The target is acyl carrier protein.

Target sequence: MNDYLNELTLLFQEVLENEDINLTEETNANDIDEWDSINHIYLVVEIEKKFNIKFSSSQILEWKNVGDIITSIKEKMK

Starting antibody Fv, with VH and VL each numbered sequentially: VH: QVQLQESGPGLVKPSQTLSLTCSFSGFSPPADSVNIGWIRQPSGKGLEWLAHIGKGDKSDYNPSLKSRLTISKDTSKNQVSLKITSVTAADTAVYFCAHLHSHFLTFKYWGQGTLVTVSS VL: DIQMTQSTSSLSASVGDRVTITCRASQSISKYFNWYQQKPGKAVKLLIYYASYLVSGVPSRFSGSGSGTDYTLTISSLQQEDFATYFCQQGYSLPITFGQGTKLEIK

Predicted complex (target, then binder):
Amino acid sequence: MNDYLNELTLLFQEVLENEDINLTEETNANDIDEWDSINHIYLVVEIEKKFNIKFSSSQILEWKNVGDIITSIKEKMK
Amino acid sequence: QVQLQESGPGLVKPSQTLSLTCSFSGFSPPADSVNIGWIRQPSGKGLEWLAHIGKGDKSDYNPSLKSRLTISKDTSKNQVSLKITSVTAADTAVYFCAHLHSHFLTFKYWGQGTLVTVSS
Amino acid sequence: DIQMTQSTSSLSASVGDRVTITCRASQSISKYFNWYQQKPGKAVKLLIYYASYLVSGVPSRFSGSGSGTDYTLTISSLQQEDFATYFCQQGYSLPITFGQGTKLEIK
């Protein structure tokens, strides 16, 4: 859990272009101004590359927070 | 709300330096982290990327124009400037500034554009 | 440099028509590909990013598809407000390059 959160924090900082981002599993798009619909998809693209996985369209649309993203990563990796 | 506004001279004589300014606002990250690019469009023609600048003054230039271009920013004023030296009639265009996502090279938000005419 | 080719510079259509605009890259660009809309006197507007994703607020009649070198923009039922010039753009590598544009005109 902490390893995924640390990896996602670095990835979010890069993709959202904000080095001050610190994620928790409860973090959602309302907590981060740069996390708009465009950047949401860019985050998905980079997560898929990082972990060599593919999310379904329904998973992407249903995420409520970072914790949901981590859960989806774990499901796709085993 | 993200806003970008170009400012330019309107008319420039051949061989002079064209100076443009982009004022931007509505971004949450520090002004230094905001990536701004310049794109131009000659009348009735396509779009040509000129340059962009972002964090730590990291910049890239269109190689075909690089010798004549200088991009800079003033984070205290939320402004990015572009200079084009030795202008000719071929530099007559509408000039846009736009917010660039530097990793995906996508222009998310654009200014309205400013017309610059190079004429004697 | 990656050349972006829109083979059709002007396309005439009527309200209600299905319209497809194509763009070809000179090499594979892995969906780092965007569509923009330009109307006279207006700021350029990002419509579609990463080949197929609609910007929030863009009508669902717009769709994008493609991979590798070949990309398309489709308008399923053309509306009056859709008459504009459409530009494709690759974001795979520098220098950033655009297609020449396809002007969609009323028939």
């Amino acid at each position: 859990m902490n390893d995924y959160l640390n990896e996602l924090t670095l990835l979010f900082q890069e993709v959202l272009e904000n080095e001050d981002i610190n994620l928790t599993e409860e973090t959602n798009a309302n907590d981060i101004d740069e996390w708009d619909s465009i950047n949401h998809i860019y985050l998905v693209v980079e997560i898929e590359k990082k972990f060599n996985i593919k999310f379904s369209s329904s998973q992407i649309l249903e995420w409520k927070n970072v914790g949901d993203i981590i859960t989806s990563i774990k499901e796709k990796m085993k | 709300q993200v806003q970008l506004q170009e400012s330019g001279p309107g008319l420039v004589k051949p061989s002079q330096t064209l100076s443009l300014t982009c004022s931007f606002s509505g971004f949450s990250p520090p002004a230094d982290s905001v990536n701004i690019g310049w794109i131009r469009q000659p009348s009735g023609k396509g779009l040509e990327w000129l340059a962009h600048i972002g964090k730590g003054d990291k910049s890239d230039y269109n190689p075909s124009l690089k010798s004549r271009l200088t991009i800079s920013k003033d984070t205290s004023k939320n402004q990015v400037s572009l200079k084009i030296t030795s202008v000719t009639a071929a530099d007559t265009a509408v000039y846009f500034c736009a917010h660039l996502h530097s990793h995906f090279l996508t222009f998310k938000y654009w200014g309205q554009g400013t017309l610059v005419t190079v004429s004697s | 440099d990656i050349q972006m080719t829109q083979s059709t510079s002007s396309l005439s259509a009527s309200v209600g028509d299905r319209v497809t605009i194509t763009c070809r890259a000179s090499q594979s660009i892995s969906k780092y590909f965007n569509w923009y809309q330009q109307k006279p006197g207006k700021a350029v507007k990002l419509l579609i990013y990463y080949a197929s994703y609609l910007v929030s607020g863009v009508p669902s009649r717009f769709s994008g598809s493609g991979s590798g070198t070949d990309y398309t923009l489709t308008i399923s039922s053309l509306q009056q407000e859709d008459f504009a010039t459409y530009f494709c753009q690759q974001g795979y590598s520098l220098p950033i390059t655009f297609g020449q544009g396809t002007k969609l005109e009323i028939k």

All structures and all effects of mutations described here are computed predictions, not measurements.

## Variant 1

Problem: What does VH S33Y, in CDR-H1, do to the starting design?

Solution: Predicted affinity increases. The serine only grazes target E17, whereas the tyrosine lies against target N18 and D20 and hydrogen-bonds to D20. Its length probably lets it reach this acidic loop, offering a ring for packing and a hydroxyl for the carboxylate. This variant becomes the running best.

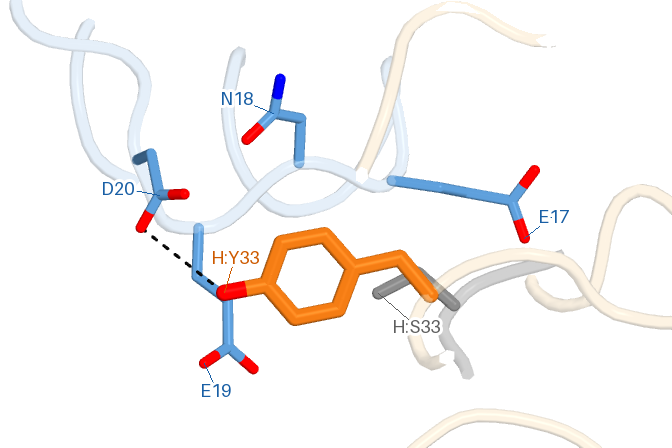
VH S33Y beside target E17 to D20, with the old side chain in gray, the new one in orange and target residues in blue. Dashes in these pictures mark polar contacts in a single prediction; the description keeps to bonds found in a majority of the models.

## Variant 2

Problem: How do VH P29G and Y33S in CDR-H1 fare together with VL K31N in CDR-L1?

Solution: They come out behind in the prediction. Restoring serine gives up the tyrosine's contacts with target N18 and D20, a likely cost given variant 1. Glycine also loses most of the proline's contact with target E34, while VL position 31 has no stable contact either way.

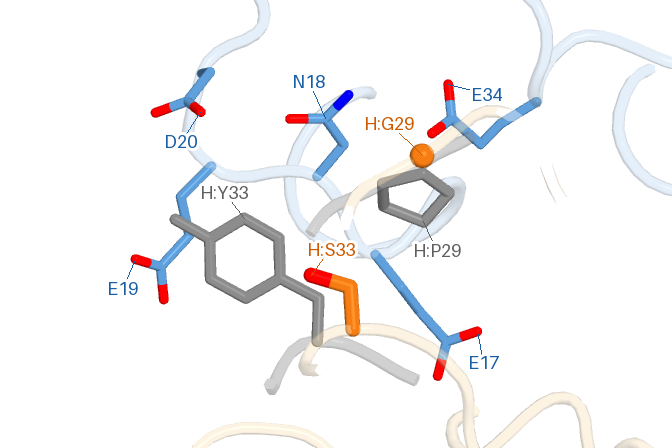
VH Y33S and P29G with target E17 to D20 and E34.

## Variant 3

Problem: What follows from combining VH S28R in CDR-H1, VL Y49W in the framework and VL Y53S in CDR-L2?

Solution: Predicted affinity decreases sharply. Beforehand, VH S28 hydrogen-bonds to target D33, VL Y49 covers target I38, I41 and Y42, and VL Y53 meets target I41. The variant cannot be placed reliably on the target, so its contacts are unknown and no single mutation can be blamed.

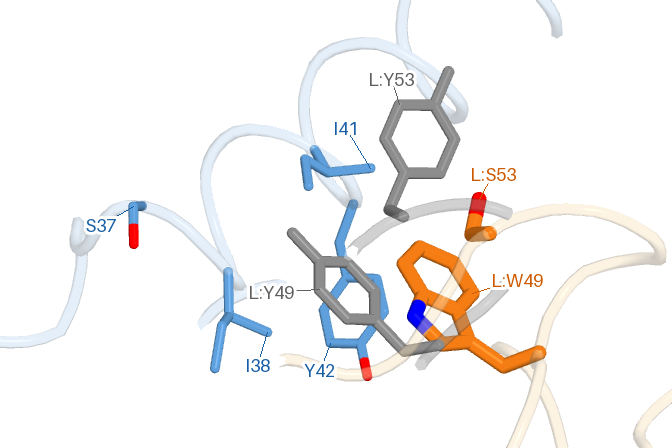
VL Y49W and Y53S with target S37, I38, I41 and Y42.

## Variant 4

Problem: What happens when VH P29Q in CDR-H1 joins VH S102R, H103T and K108R in CDR-H3?

Solution: The variant comes out far ahead in the prediction. VH Q29 keeps the proline's contact with target E34, hydrogen-bonds to it through its own backbone and also reaches target N18. VH R102 retains a backbone hydrogen bond to target E17 but loses the serine's side-chain bond, and VH T103 gives up the histidine's bonds to target E14 and E46. VH R108, like the lysine, forms a salt bridge with target D36 and touches I38.

Nearby, VH S28 switches its hydrogen bond from target D33 to E34, VH Y33 gains contact with target E19, and VH H99 bonds to target E17. A better fit along the acidic loops may explain the gain, though no mutation is isolated. All four enter the running best.

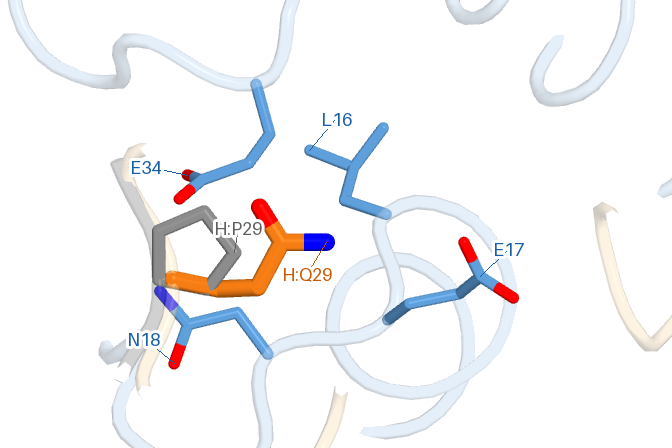
VH P29Q with target L16, E17, N18 and E34.

## Variant 5

Problem: What is the effect of the framework mutation VL Y49M alone?

Solution: There is a large decrease in predicted affinity. Methionine touches target I38, I41 and Y42 just as tyrosine does, while elsewhere VH Y33 loses its hydrogen bond to target D20. The local contacts do not explain so large a drop, but a flexible chain may be a poor substitute for a rigid ring with a hydroxyl.

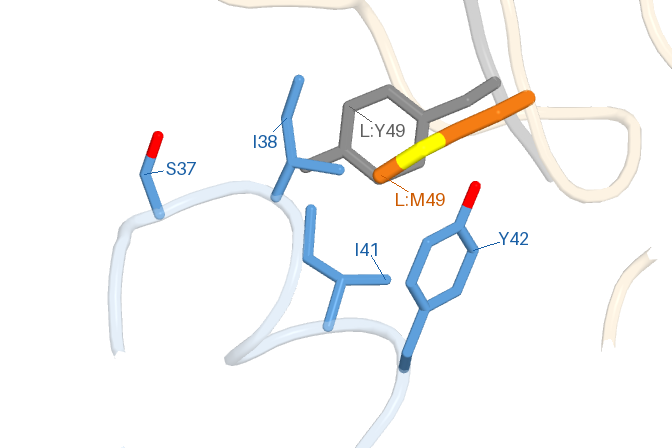
VL Y49M with target S37, I38, I41 and Y42.

## Variant 6

Problem: Where do VH T103V in CDR-H3, VL Y49F in the framework and VL V55I in CDR-L2 leave the design?

Solution: It falls far behind in the prediction. VH V103 packs against target E14, V15 and E46, where threonine makes little contact. VL F49 keeps the tyrosine's packing partners, VL I55 still meets target I38, and VH S28 loses contact with target D33. Removing the tyrosine hydroxyl or putting a nonpolar group beside carboxylates could be costly, but the effects cannot be separated.

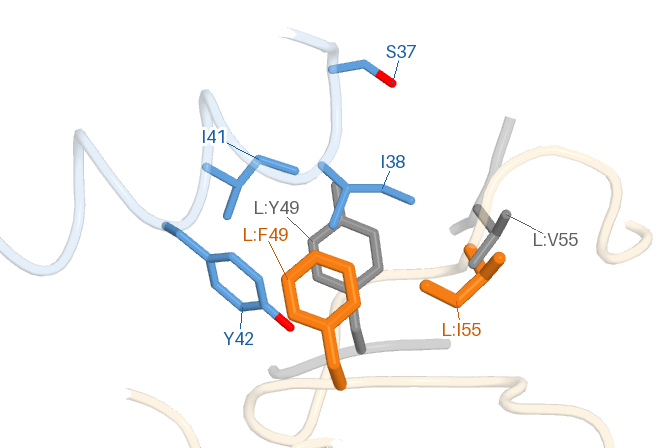
VL Y49F and V55I with target S37, I38, I41 and Y42.

## Variant 7

Problem: How does the design respond to VH A31P in CDR-H1?

Solution: Predicted affinity is about the same. Neither residue makes a lasting contact with the target, and the loop appears to tolerate proline's restricted backbone. The mutation is not kept.

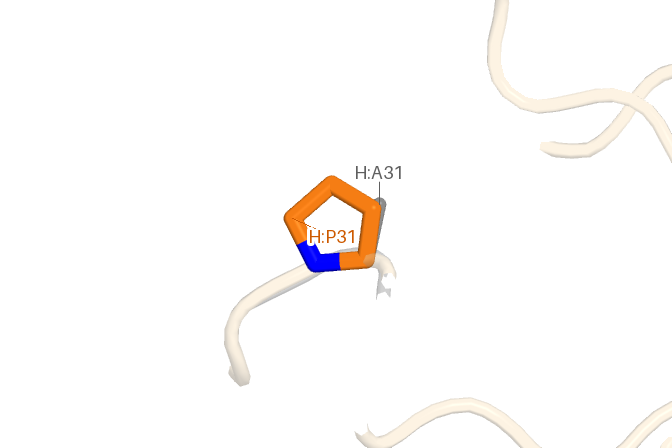
VH A31P, with no target residue close enough to be drawn.

## Variant 8

Problem: What does VH D57G do in CDR-H2?

Solution: It comes out roughly level in the prediction. Removing a negative charge might seem useful against an acidic target, but neither aspartate nor glycine engages the target from here. The running best stands.

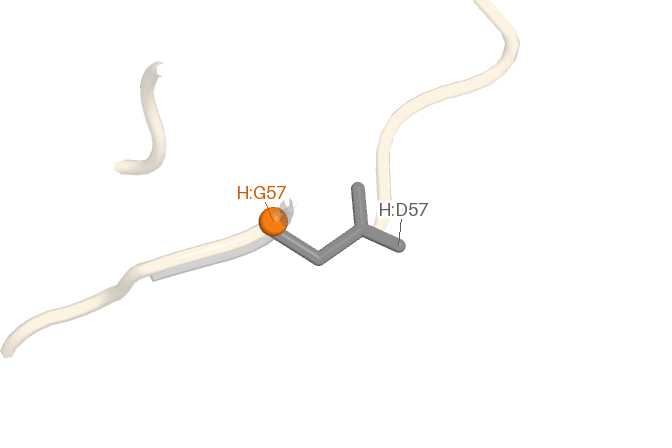
VH D57G, with no target residue near enough to show.

## Variant 9

Problem: How does VL L94V, in CDR-L3, compare with the running best?

Solution: Predicted affinity hardly changes. Neither side chain has a stable target contact, so shortening this one probably takes nothing from the interface. The leucine stays.

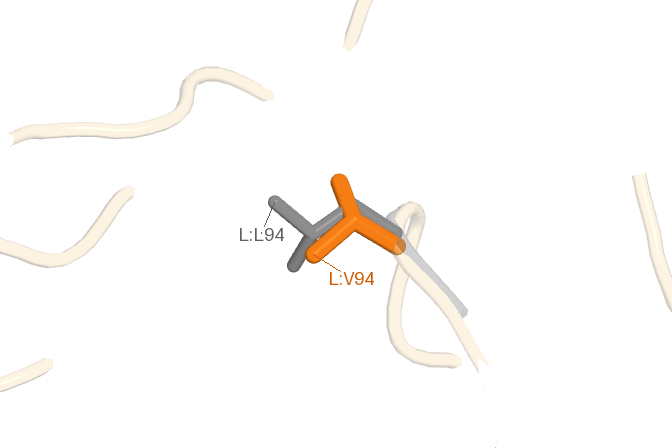
VL L94V, with no target residue within drawing distance.

## Variant 10

Problem: What comes of VH S28L and Y33F in CDR-H1, VH F104Y in CDR-H3 and VL Y32P in CDR-L1?

Solution: Predicted affinity decreases steeply, and no dependable arrangement of the complex emerges. The CDR-H1 mutations remove hydroxyls that bond to target E34 and D20. VH F104Y adds one to a ring resting on target Y42, V45 and E46, and proline may distort the VL loop near target E46 and K49. Any of these could contribute.

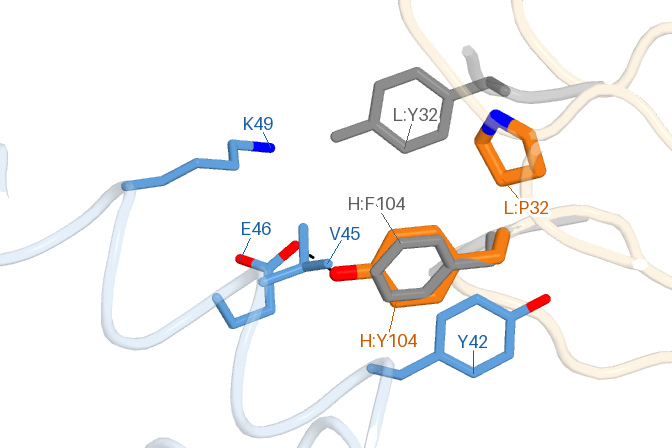
VH F104Y and VL Y32P with target Y42, V45, E46 and K49.

## Variant 11

Problem: How do VH P30H and Y33N in CDR-H1 perform alongside VL Y53N in CDR-L2?

Solution: The combination comes out behind in the prediction. VH N33 touches target E17 in place of the tyrosine's contacts with N18, E19 and D20, suggesting that it is too short to span the loop. VH H30 loses the proline's faint contacts, while VL N53 still meets target I41. VH Q29 and H101 also lose their packing against target N18 and E17, respectively, so the cost may be shared.

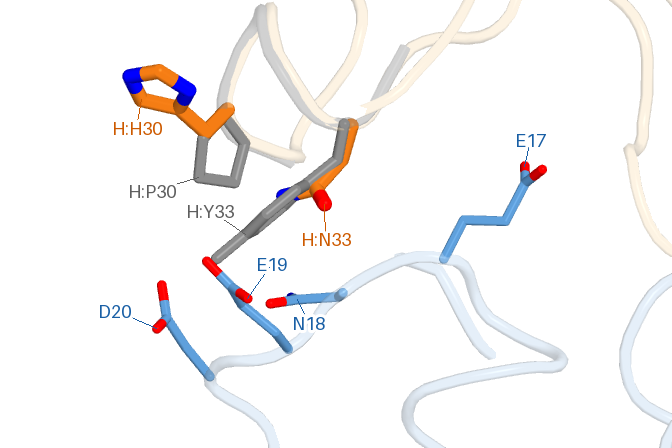
VH Y33N and P30H with target E17 to D20.

## Variant 12

Problem: What results from VH A31P in CDR-H1, VH L100V in CDR-H3 and VL K31N in CDR-L1?

Solution: Predicted affinity increases. Position 31 has no stable target contact in either chain, before or after, and VH V100 only brushes target E17, as the leucine does. The difference appears at VH R102, which gains salt bridges to target E14 and E19 and packs against E17.

The mutations may act indirectly, settling the arginine among these carboxylates. VH A31P alone makes little difference in variant 7, but the individual roles here remain unresolved. All three join the running best.

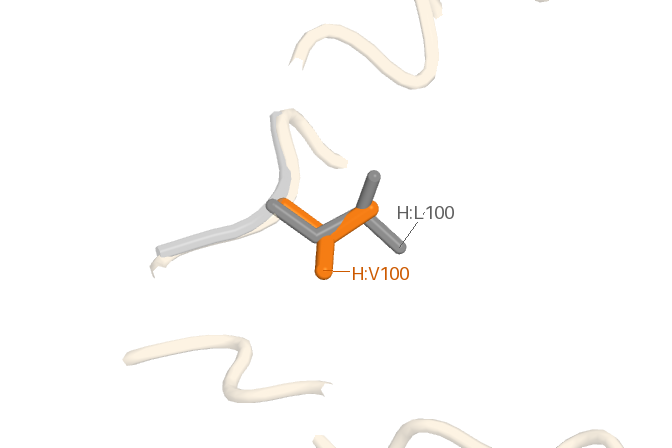
VH L100V, with no target residue close enough to appear.

## Variant 13

Problem: What happens with VH Q29L in CDR-H1?

Solution: It comes out far behind in the prediction. Leucine still touches target N18 and E34, but the backbone hydrogen bond to E34 disappears. VH Y33 also loses contact with target E19, while target E17 loses its bond to VH H99 and its packing with VH R102. Polar glutamine seems to support a wider network on this charged surface that leucine cannot maintain.

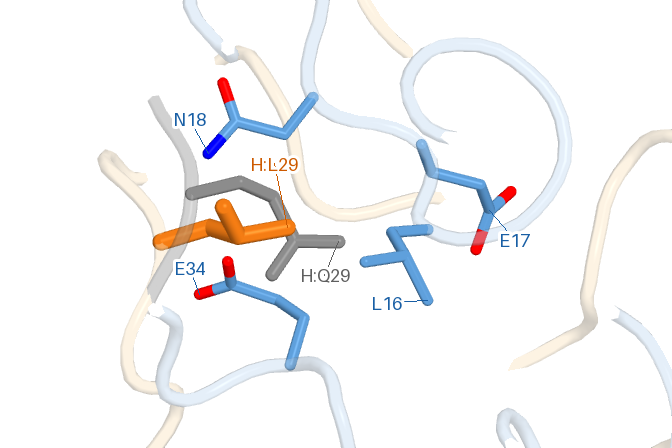
VH Q29L with target L16, E17, N18 and E34.

## Variant 14

Problem: What is the joint effect of VH S28A and Y33N in CDR-H1, VH F104W in CDR-H3 and VL Y53N in CDR-L2?

Solution: Predicted affinity decreases. VH A28 touches target E34 without the serine's hydrogen bond. VH N33 trades the tyrosine's contacts for packing against target E17 and a bond to the E19 backbone. VH W104 keeps the phenylalanine's partners and adds a bond to target E46, and VL N53 stays on target I41. VH Q29 and R102 gain contacts too, but the additions apparently fail to offset what is given up.

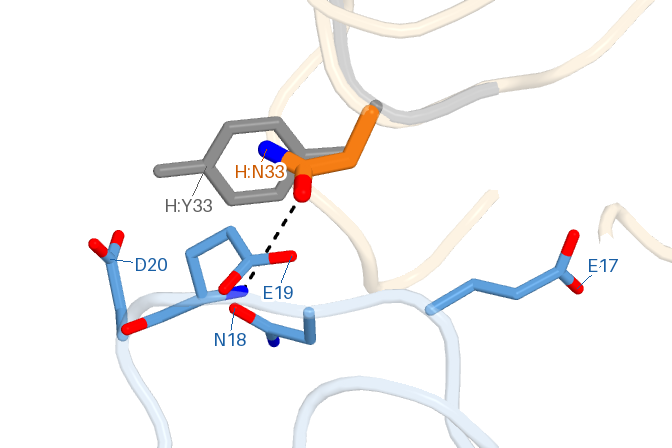
VH Y33N with target E17 to D20.

## Variant 15

Problem: How does VL Y50W fare in CDR-L2?

Solution: The prediction puts it about level with the running best. Both rings rest on target V45, and VH R102 picks up packing against target E14. The site seems to accept a larger aromatic group without rewarding it, and tyrosine is retained.

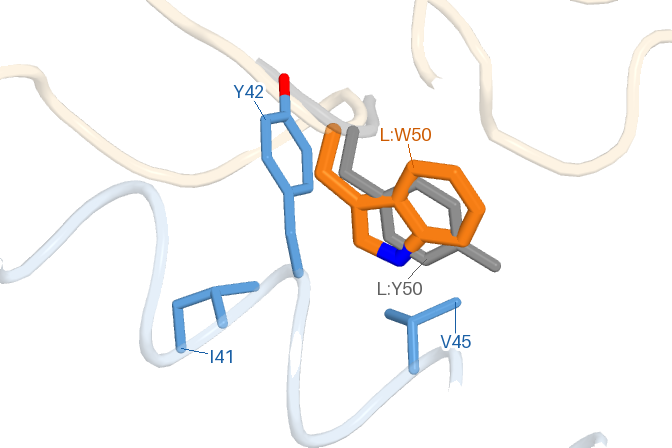
VL Y50W with target I41, Y42 and V45.

## Variant 16

Problem: What follows from VH F104V in CDR-H3?

Solution: Predicted affinity decreases greatly. Phenylalanine spans target Y42, V45 and E46 along a helix, whereas valine reaches only Y42. VL Y32 now touches target V45 and VH N35 bonds to target E17, but VH H101 and R102 lose packing against E17, and the salt bridge to target E19 breaks. The large ring probably both covers the helix and braces CDR-H3.

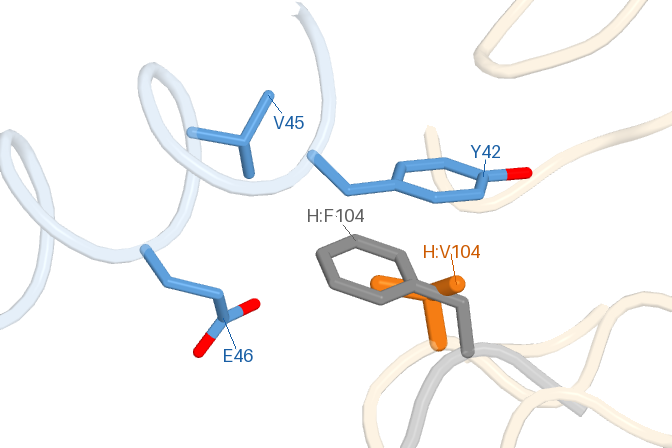
VH F104V with target Y42, V45 and E46.

## Variant 17

Problem: Where do VH Y33R in CDR-H1, VH H101S in CDR-H3 and VL Y50R in CDR-L2 take the design?

Solution: It lands far behind in the prediction, with its position on the target uncertain. The mutations remove rings that contact the target at N18 to D20 (VH Y33), at V15, E17 and Y42 (VH H101) and at V45 (VL Y50). Added positive charge apparently cannot replace that fit, even on an acidic target, though the individual costs are unknown.

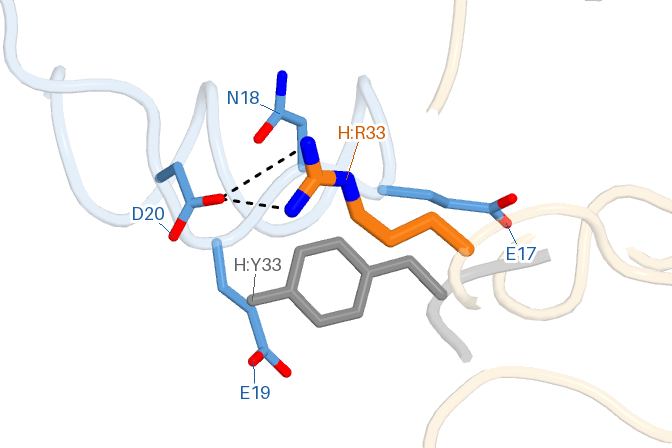
VH Y33R with target E17 to D20.

## Variant 18

Problem: What does VL Y53E do in CDR-L2?

Solution: Predicted affinity decreases. Glutamate still touches target I41, and VH T103 exchanges packing against target E14 for a hydrogen bond. A carboxylate is probably a poorer neighbor for isoleucine than an aromatic ring, and the acidic target may also repel it.

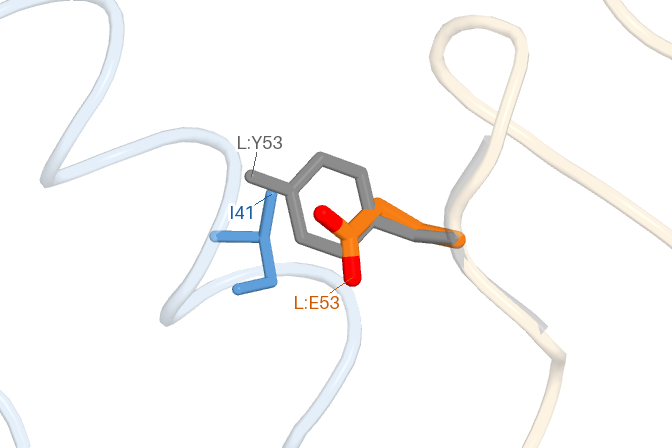
VL Y53E with target I41.

## The final design

Variant 12 is the best overall, far ahead of the starting design in the prediction and with a confidently modelled interface. It carries VH P29Q, A31P, S33Y, L100V, S102R, H103T and K108R, plus VL K31N.

Final sequence: VH: QVQLQESGPGLVKPSQTLSLTCSFSGFSQPPDYVNIGWIRQPSGKGLEWLAHIGKGDKSDYNPSLKSRLTISKDTSKNQVSLKITSVTAADTAVYFCAHVHRTFLTFRYWGQGTLVTVSS VL: DIQMTQSTSSLSASVGDRVTITCRASQSISNYFNWYQQKPGKAVKLLIYYASYLVSGVPSRFSGSGSGTDYTLTISSLQQEDFATYFCQQGYSLPITFGQGTKLEIK

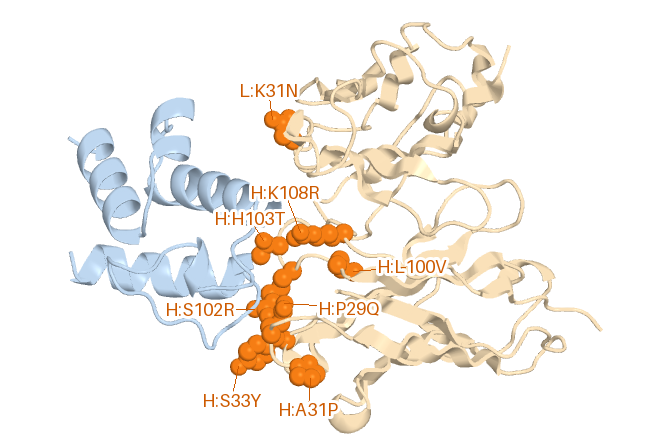
The whole final complex, with the target in pale blue, the binder in pale orange and side chains that differ from the start as orange spheres.

## What this target wants

Along the target's acidic stretches, the predictions favor well-placed polar and basic side chains. These include tyrosine at VH 33 reaching target D20, glutamine at VH 29 against target N18 and E34, and serine at VH 28 bonding to E34. Arginine at VH 102 pairs with target E14 and E19, and a basic residue at VH 108 with target D36. Histidines at VH 99 and 101 bond to target E17 and the V15 backbone, respectively.

On the target helix bearing I38, I41, Y42 and V45, the predictions favor aromatic cover: phenylalanine at VH 104, tyrosine at VL 49 and 53, and tyrosine or tryptophan at VL 50. In the final model, VL Y49 also hydrogen-bonds to the backbone of target S37, and every variant replacing it falls far behind.

The predictions argue against a small residue at VH 33 or 104, leucine at VH 29, methionine at VL 49 and an acid at VL 53. Single mutations away from the interface change little, although a combination of peripheral ones may help by positioning the residues that do touch the target.